A nanobody against a helix-hairpin-helix DNA-binding domain

The binder covers a patch of helix faces and adjoining loops, where leucines, glycines and a proline lie among lysines and a glutamine. This surface belongs to a helix-hairpin-helix DNA-binding motif class 1 domain-containing protein from an Acidobacteriota bacterium, and the sequence shown may be just one domain of it. All structures and binding changes here are computed, and none has been checked by measurement.

Target: MDNLSIARLFANIGDLLELKGENTFKIRAYRAAADIIGHASEPFAELNTEELLAIPGIGKAIAEKIREIAETGRLTFHQKLLGEFPTTILDLLHLQGVGPKTVALLYQGLGLGSIDELEIAATEGRLSSLPGLGPKKEQLILTAVARHRQGEGRPLRRTAT

Starting nanobody: QVQLQESGGGLVQAGGSLRLSCKASGITVSDALMTWYRQAPGKERELVALIFTFGFTDTVDSVKGRFTISRDNVQNTVYLEMNNLKPEDTAVYYCNAIVARRGGSYWGQGTQVTVSS

Co-folded model of the target and the binder:
Amino acid sequence: MDNLSIARLFANIGDLLELKGENTFKIRAYRAAADIIGHASEPFAELNTEELLAIPGIGKAIAEKIREIAETGRLTFHQKLLGEFPTTILDLLHLQGVGPKTVALLYQGLGLGSIDELEIAATEGRLSSLPGLGPKKEQLILTAVARHRQGEGRPLRRTAT
Amino acid sequence: QVQLQESGGGLVQAGGSLRLSCKASGITVSDALMTWYRQAPGKERELVALIFTFGFTDTVDSVKGRFTISRDNVQNTVYLEMNNLKPEDTAVYYCNAIVARRGGSYWGQGTQVTVSS
């Protein structure tokens, strides 16, 4: 597994842990590791434990996970986290202005696990029925979907206003 | 049959504390978005606090630092711990559960909290 794939895997862990409301120090550790690995030129999968621990920002827990990925091609911790969510949940987390608490509200309150489902629900005005999610935030979510759709080449859904 | 039963309300002096309970049956509280709302006389029902299925919480600014939502998965119960109570906290407090697979929300009957000056 190359550095970019390992970095993406650790960034996904950080996002999923934040969605779960985990300790911020733990979340930052995974995000920092993703940044370090993603900008590195040496293949992290080829580094031994001692070499990994010598890198600033790479602690024992992260080094052990990098070794598991290098030895097995998979990470059990990541697979367990992904199993708690639909596979498209990370697409929602990548919407600009839509953070893990908002995604948790959308998923747990309306069962929305994809951008297509979110667009339909928001266009129908259903998001404002969720705790703490008013019409203003619903409109911000629609804007974020529109920006995402422009990056994909998809047309916007027509609004009722 | 989903049922939510609030308890723990009552009369308390300003600065006092209460702990509200919401016991659930017919659902598992760790599978639901659990929320406390309150409604003062003549006012709309308003959000107070919520706990997500994975355990993280959010509280509205007016009660932040004074109210804490939590749950006990063994007892299938959600709590609202209310400290430093003020007369403006006087309301009927409602427990709410949202389970996405069921397509709706469930409400308890409410418990009265009265804070005297």

Numbering is sequential along each chain, with no antibody scheme. Initially the nanobody's CDR2 loop lies against target A104, L105 and Q108 and reaches L19 to G21. CDR3 meets target G109 and L110, while CDR1 and the framework touch target P131. Every swap is in the nanobody, and each round builds on and is compared with the best design so far.

Round 1. F52Y/A100P is far inferior by the score. Binder F52, in CDR2, had rested on target A104, L105 and Q108, and binder A100, in CDR3, on target L110. The variant has no reliable pose. Proline may restrict the loop unfavorably, but the paired swaps cannot be judged separately.

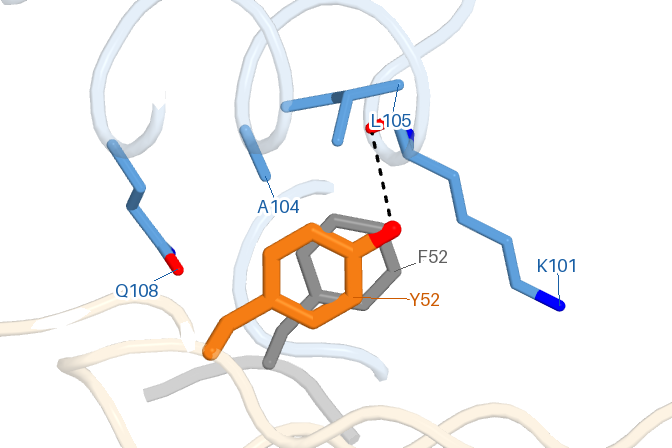
F52Y near target K101, A104, L105 and Q108, with the old side chain gray, the new one orange and target residues blue. Dashes in these pictures mark polar contacts in a single prediction; the text goes by what most predictions agree on, which may be fewer bonds.

Round 2. L50Q gives much lower predicted affinity. The CDR2 leucine only grazed target P131, and with glutamine the complex cannot be placed confidently. So slight a contact does not explain the loss.

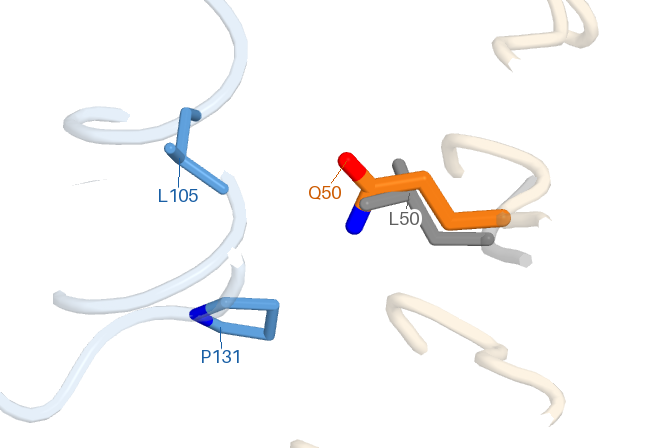
L50Q beside target L105 and P131.

Round 3. With T53V, predicted affinity is higher, and the swap is kept. This CDR2 position gives up a side-chain hydrogen bond to target Q108 but retains its backbone hydrogen bond and packing there. Binder L33, in CDR1, gains contact with target L105. Valine has nearly the shape of threonine, so the fit seems to matter more than the hydroxyl.

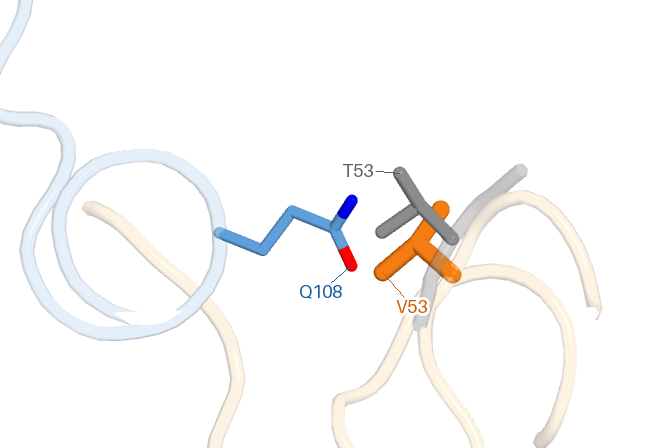
T53V next to target Q108.

Round 4. I98F proves far inferior by the score. The CDR3 isoleucine lay against target G109, and the phenylalanine variant yields no dependable pose. The larger ring may be hard to accommodate with the rest of the binder as it stands.

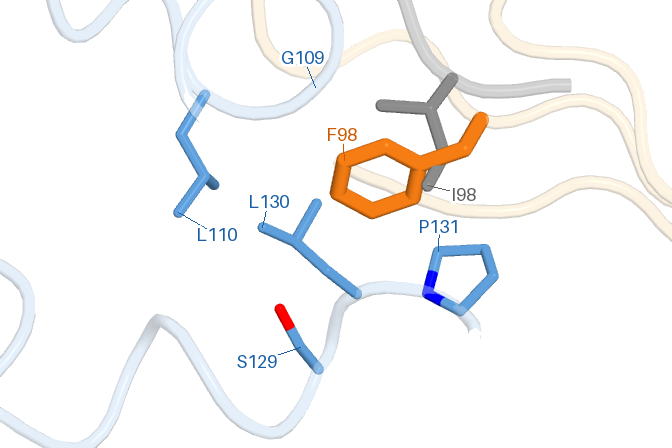
I98F with target G109, L110 and S129 to P131.

Round 5. Predicted affinity is much lower for F52L. The ring had covered target A104, L105 and Q108. Leucine is also hydrophobic, but without a credible pose, the contacts cannot show why it fares poorly in this design.

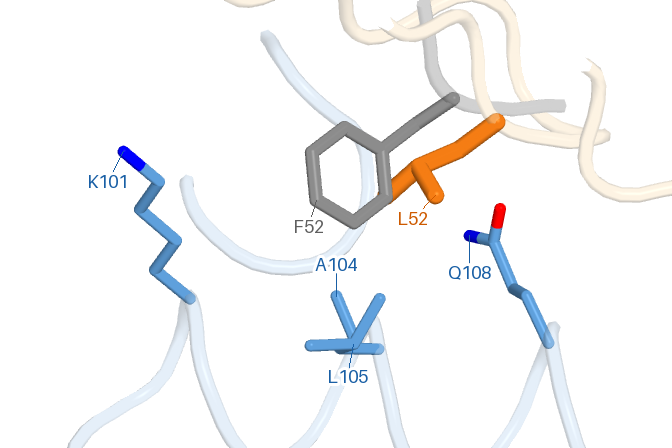
F52L facing target K101, A104, L105 and Q108.

Round 6. F56A leaves the score about level and is not adopted. The CDR2 ring touched target K20, G21 and A104, whereas alanine just brushes G21. Meanwhile, binder F54 picks up target Y107. A large side chain at 56 appears dispensable.

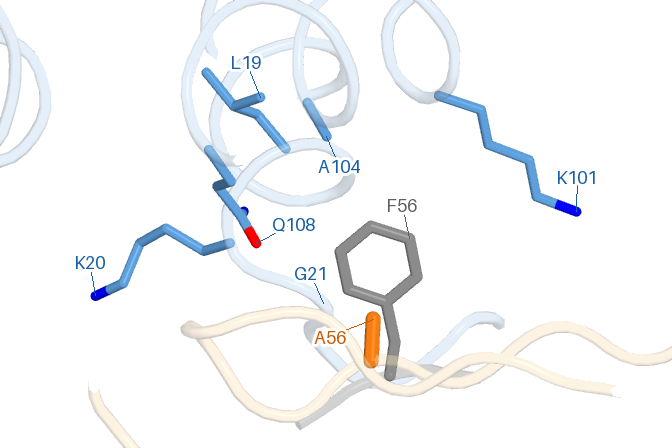
F56A near target L19 to G21, K101, A104 and Q108.

Round 7. F54Y/F56Y is inferior by the score. In CDR2, position 54 keeps target K20 but loses F85. Position 56 keeps target G21 and trades K20 and A104 for K101. Neither added hydroxyl makes a hydrogen bond to the target that might offset the lost packing, though the cost cannot be assigned to either swap.

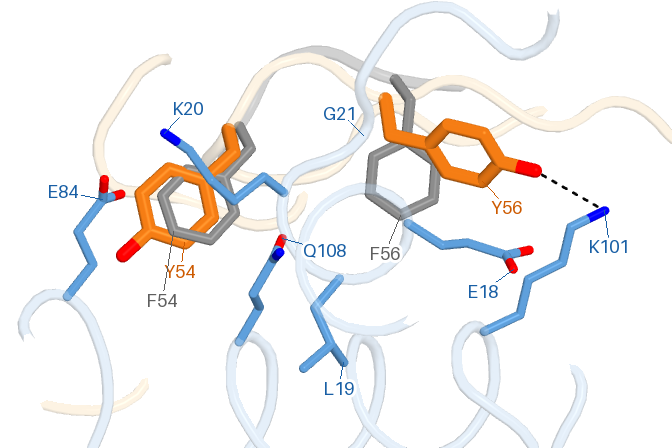
F54Y/F56Y with target E18 to G21, E84, K101 and Q108.

Round 8. For F52Y/I98D, predicted affinity is essentially unchanged, and neither swap is retained. The binder adopts a different pose. Its Y52 leaves target A104 and touches L105, Q108, G109 and L130. Binder D98, in place of the isoleucine on target G109, forms a salt bridge with target R126 and a hydrogen bond to S129. Attractive polar contacts can evidently accompany a rearrangement with no net benefit.

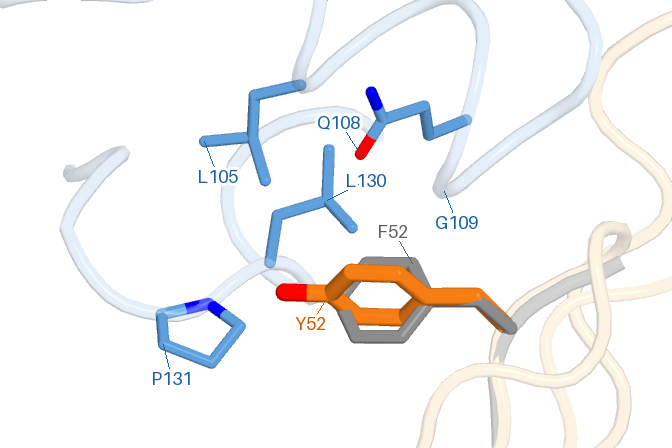
F52Y near target L105, Q108, G109, L130 and P131, with the old binder laid onto the new pose.

Round 9. F52Y/F56N is superior by the score, and both swaps go forward. Binder Y52 covers target A104, L105 and Q108, as phenylalanine did. Binder N56 touches only target G21, releasing K20 and A104. A small polar residue plausibly suits this lysine-flanked edge, but the round does not isolate its effect.

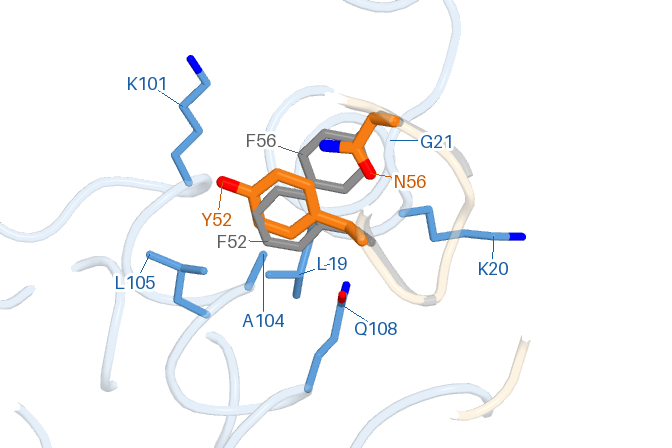
F52Y/F56N with target L19 to G21, K101, A104, L105 and Q108.

Round 10. L33I/Y52R makes predicted affinity much lower, and no convincing pose emerges. Binder L33 had contacted target L105, G109 and P131, with binder Y52 on target A104, L105 and Q108. Arginine brings charge to a largely nonpolar spot near target K101, and isoleucine branches closer to the backbone than leucine. Either could be responsible.

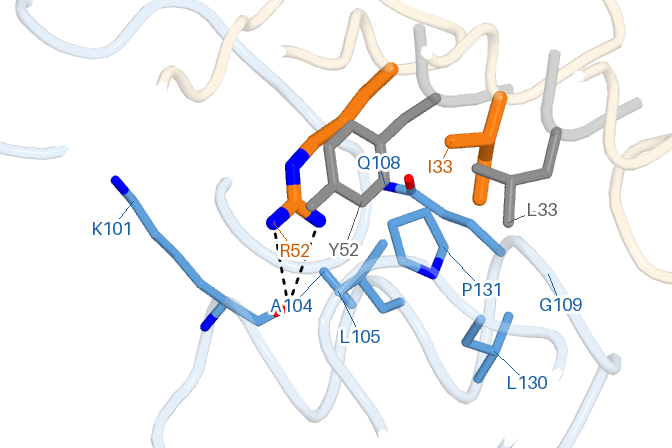
L33I/Y52R among target K101, A104, L105, Q108, G109, L130 and P131.

Round 11. Y52L raises predicted affinity and is carried forward. Leucine keeps the contacts with target A104, L105 and Q108. The backbone of binder F54 and the side chain of binder N56 now hydrogen-bond to target Q108, although binder I98 leaves target G109. The smaller residue may let CDR2 settle closer. This design differs from that of round 5 only in having asparagine rather than phenylalanine at 56, so the value of L52 depends on that neighbor.

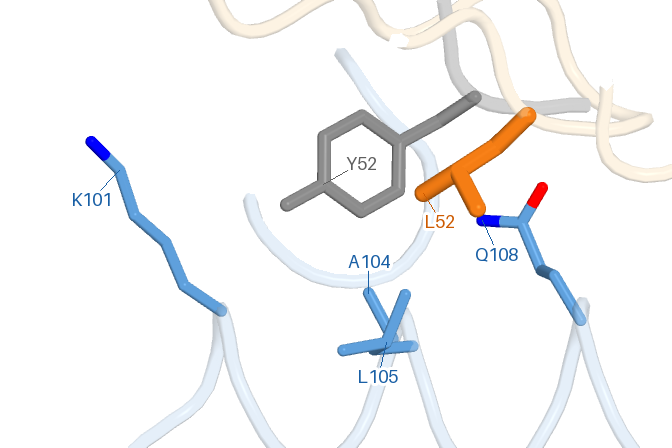
Y52L against target K101, A104, L105 and Q108.

Round 12. I98F/R102K scores about the same, so the best design so far stands. Binder I98 touched target L130, and the ring extends this to L110 and S129. However, binder L50 loses target P131 and binder A100 loses target L110, perhaps cancelling the gain. CDR3 position 102 makes no lasting target contact with either side chain.

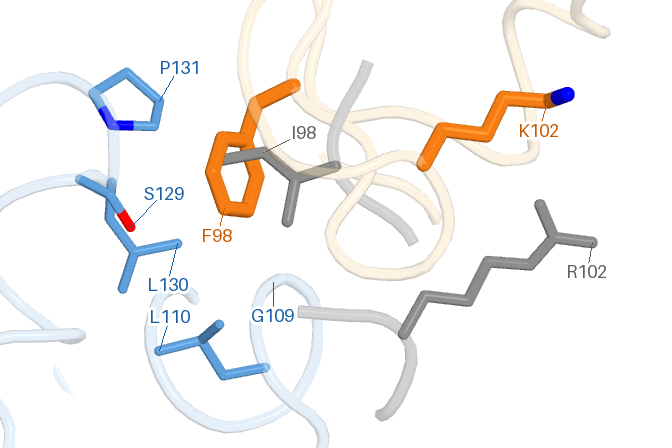
I98F/R102K with target G109, L110 and S129 to P131.

Round 13. Predicted affinity is lower with T35M/F54L. CDR1 position 35 still touches target P131. Binder L54 retains packing and a backbone hydrogen bond with target Q108 but exchanges Y107 for K20. Binder I98 gains target S129, while binder L33 and L50 both lose target P131. The longer methionine may displace these neighbors, or the missing ring may be the cost.

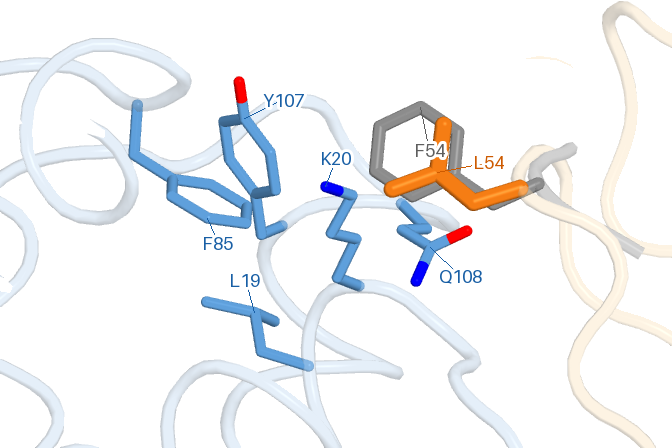
F54L near target L19, K20, F85, Y107 and Q108.

Round 14. L50Q/I98F is superior by the score, and both swaps are kept. Where binder L50 packed on target P131, Q50 hydrogen-bonds to that residue's backbone. Binder F98 spreads from target L130 onto L110, S129 and P131. Binder L33 moves from target P131 to Q108, and binder L47 and A100 lose target P131 and L110 respectively. Each swap alone was far inferior in earlier designs. They may complement each other around the proline, or depend on the remodelled CDR2.

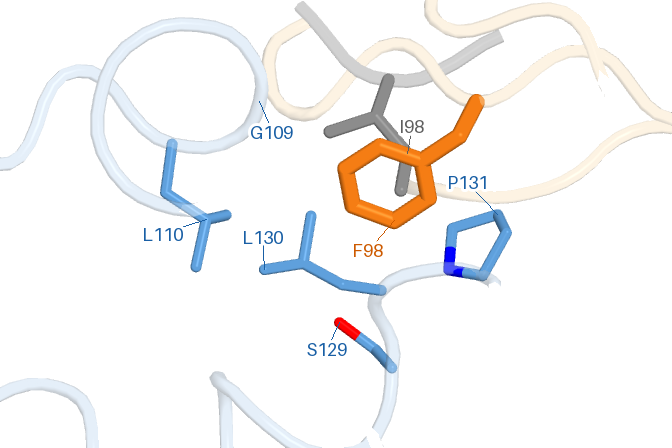
I98F against target G109, L110 and S129 to P131.

Round 15. F54Y leaves predicted affinity about where it was and is not kept. Both rings lie against target K20, Y107 and Q108, with the same backbone hydrogen bond to Q108. The hydroxyl seems to add nothing.

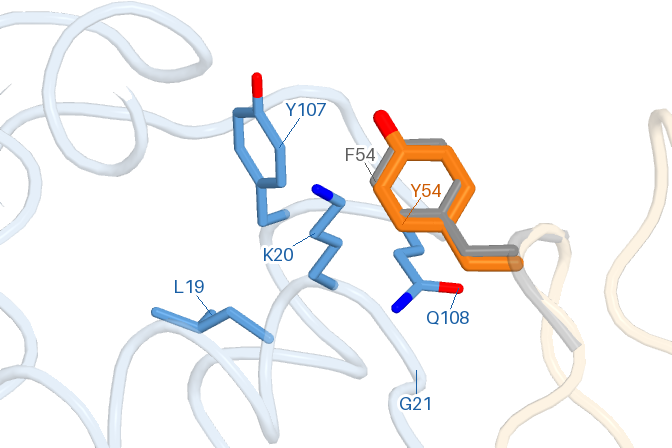
F54Y beside target L19 to G21, Y107 and Q108.

The best design overall comes from round 14 and carries L50Q/F52L/T53V/F56N/I98F. Its predicted affinity is much higher than that of the start, and its interface is modelled with confidence.

Final nanobody: QVQLQESGGGLVQAGGSLRLSCKASGITVSDALMTWYRQAPGKERELVAQILVFGNTDTVDSVKGRFTISRDNVQNTVYLEMNNLKPEDTAVYYCNAFVARRGGSYWGQGTQVTVSS

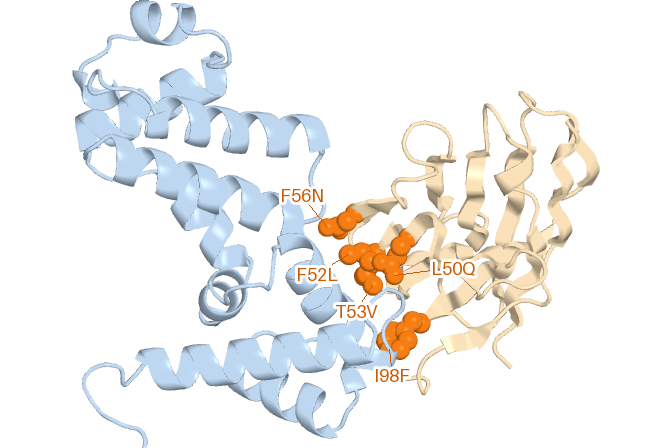
The whole final complex, with the target pale blue, the binder pale orange and side chains that differ from the start as orange spheres.

The predictions favor a binder that grips two neighboring sites. At the helix bearing target Q108, that glutamine hydrogen-bonds with the backbone of binder V53 and F54 and with binder N56. They favor valine over threonine at binder 53, and an aromatic ring at 54 against target K20 and Y107. Leucine at 52 suits target A104 and L105 when paired with the small, polar N56, which also bonds to the backbone of target E18. Nearby, binder D58 forms a salt bridge with target K101, though binder K64 puts a like charge close to it.

At the loop around target P131, the predictions favor the aromatic binder F98 together with Q50 as a backbone hydrogen-bond partner, supported by binder T35 and Y37 on the proline. Binder L33 lies against target Q108 and G109.

The computed results argue against L52 alongside F56, and against adding Q50 or F98 singly before CDR2 is reshaped. Proline at 100, arginine at 52, isoleucine at 33, methionine at 35, leucine at 54 and tyrosine at 56 also merit caution, although each appears only in an inferior pair.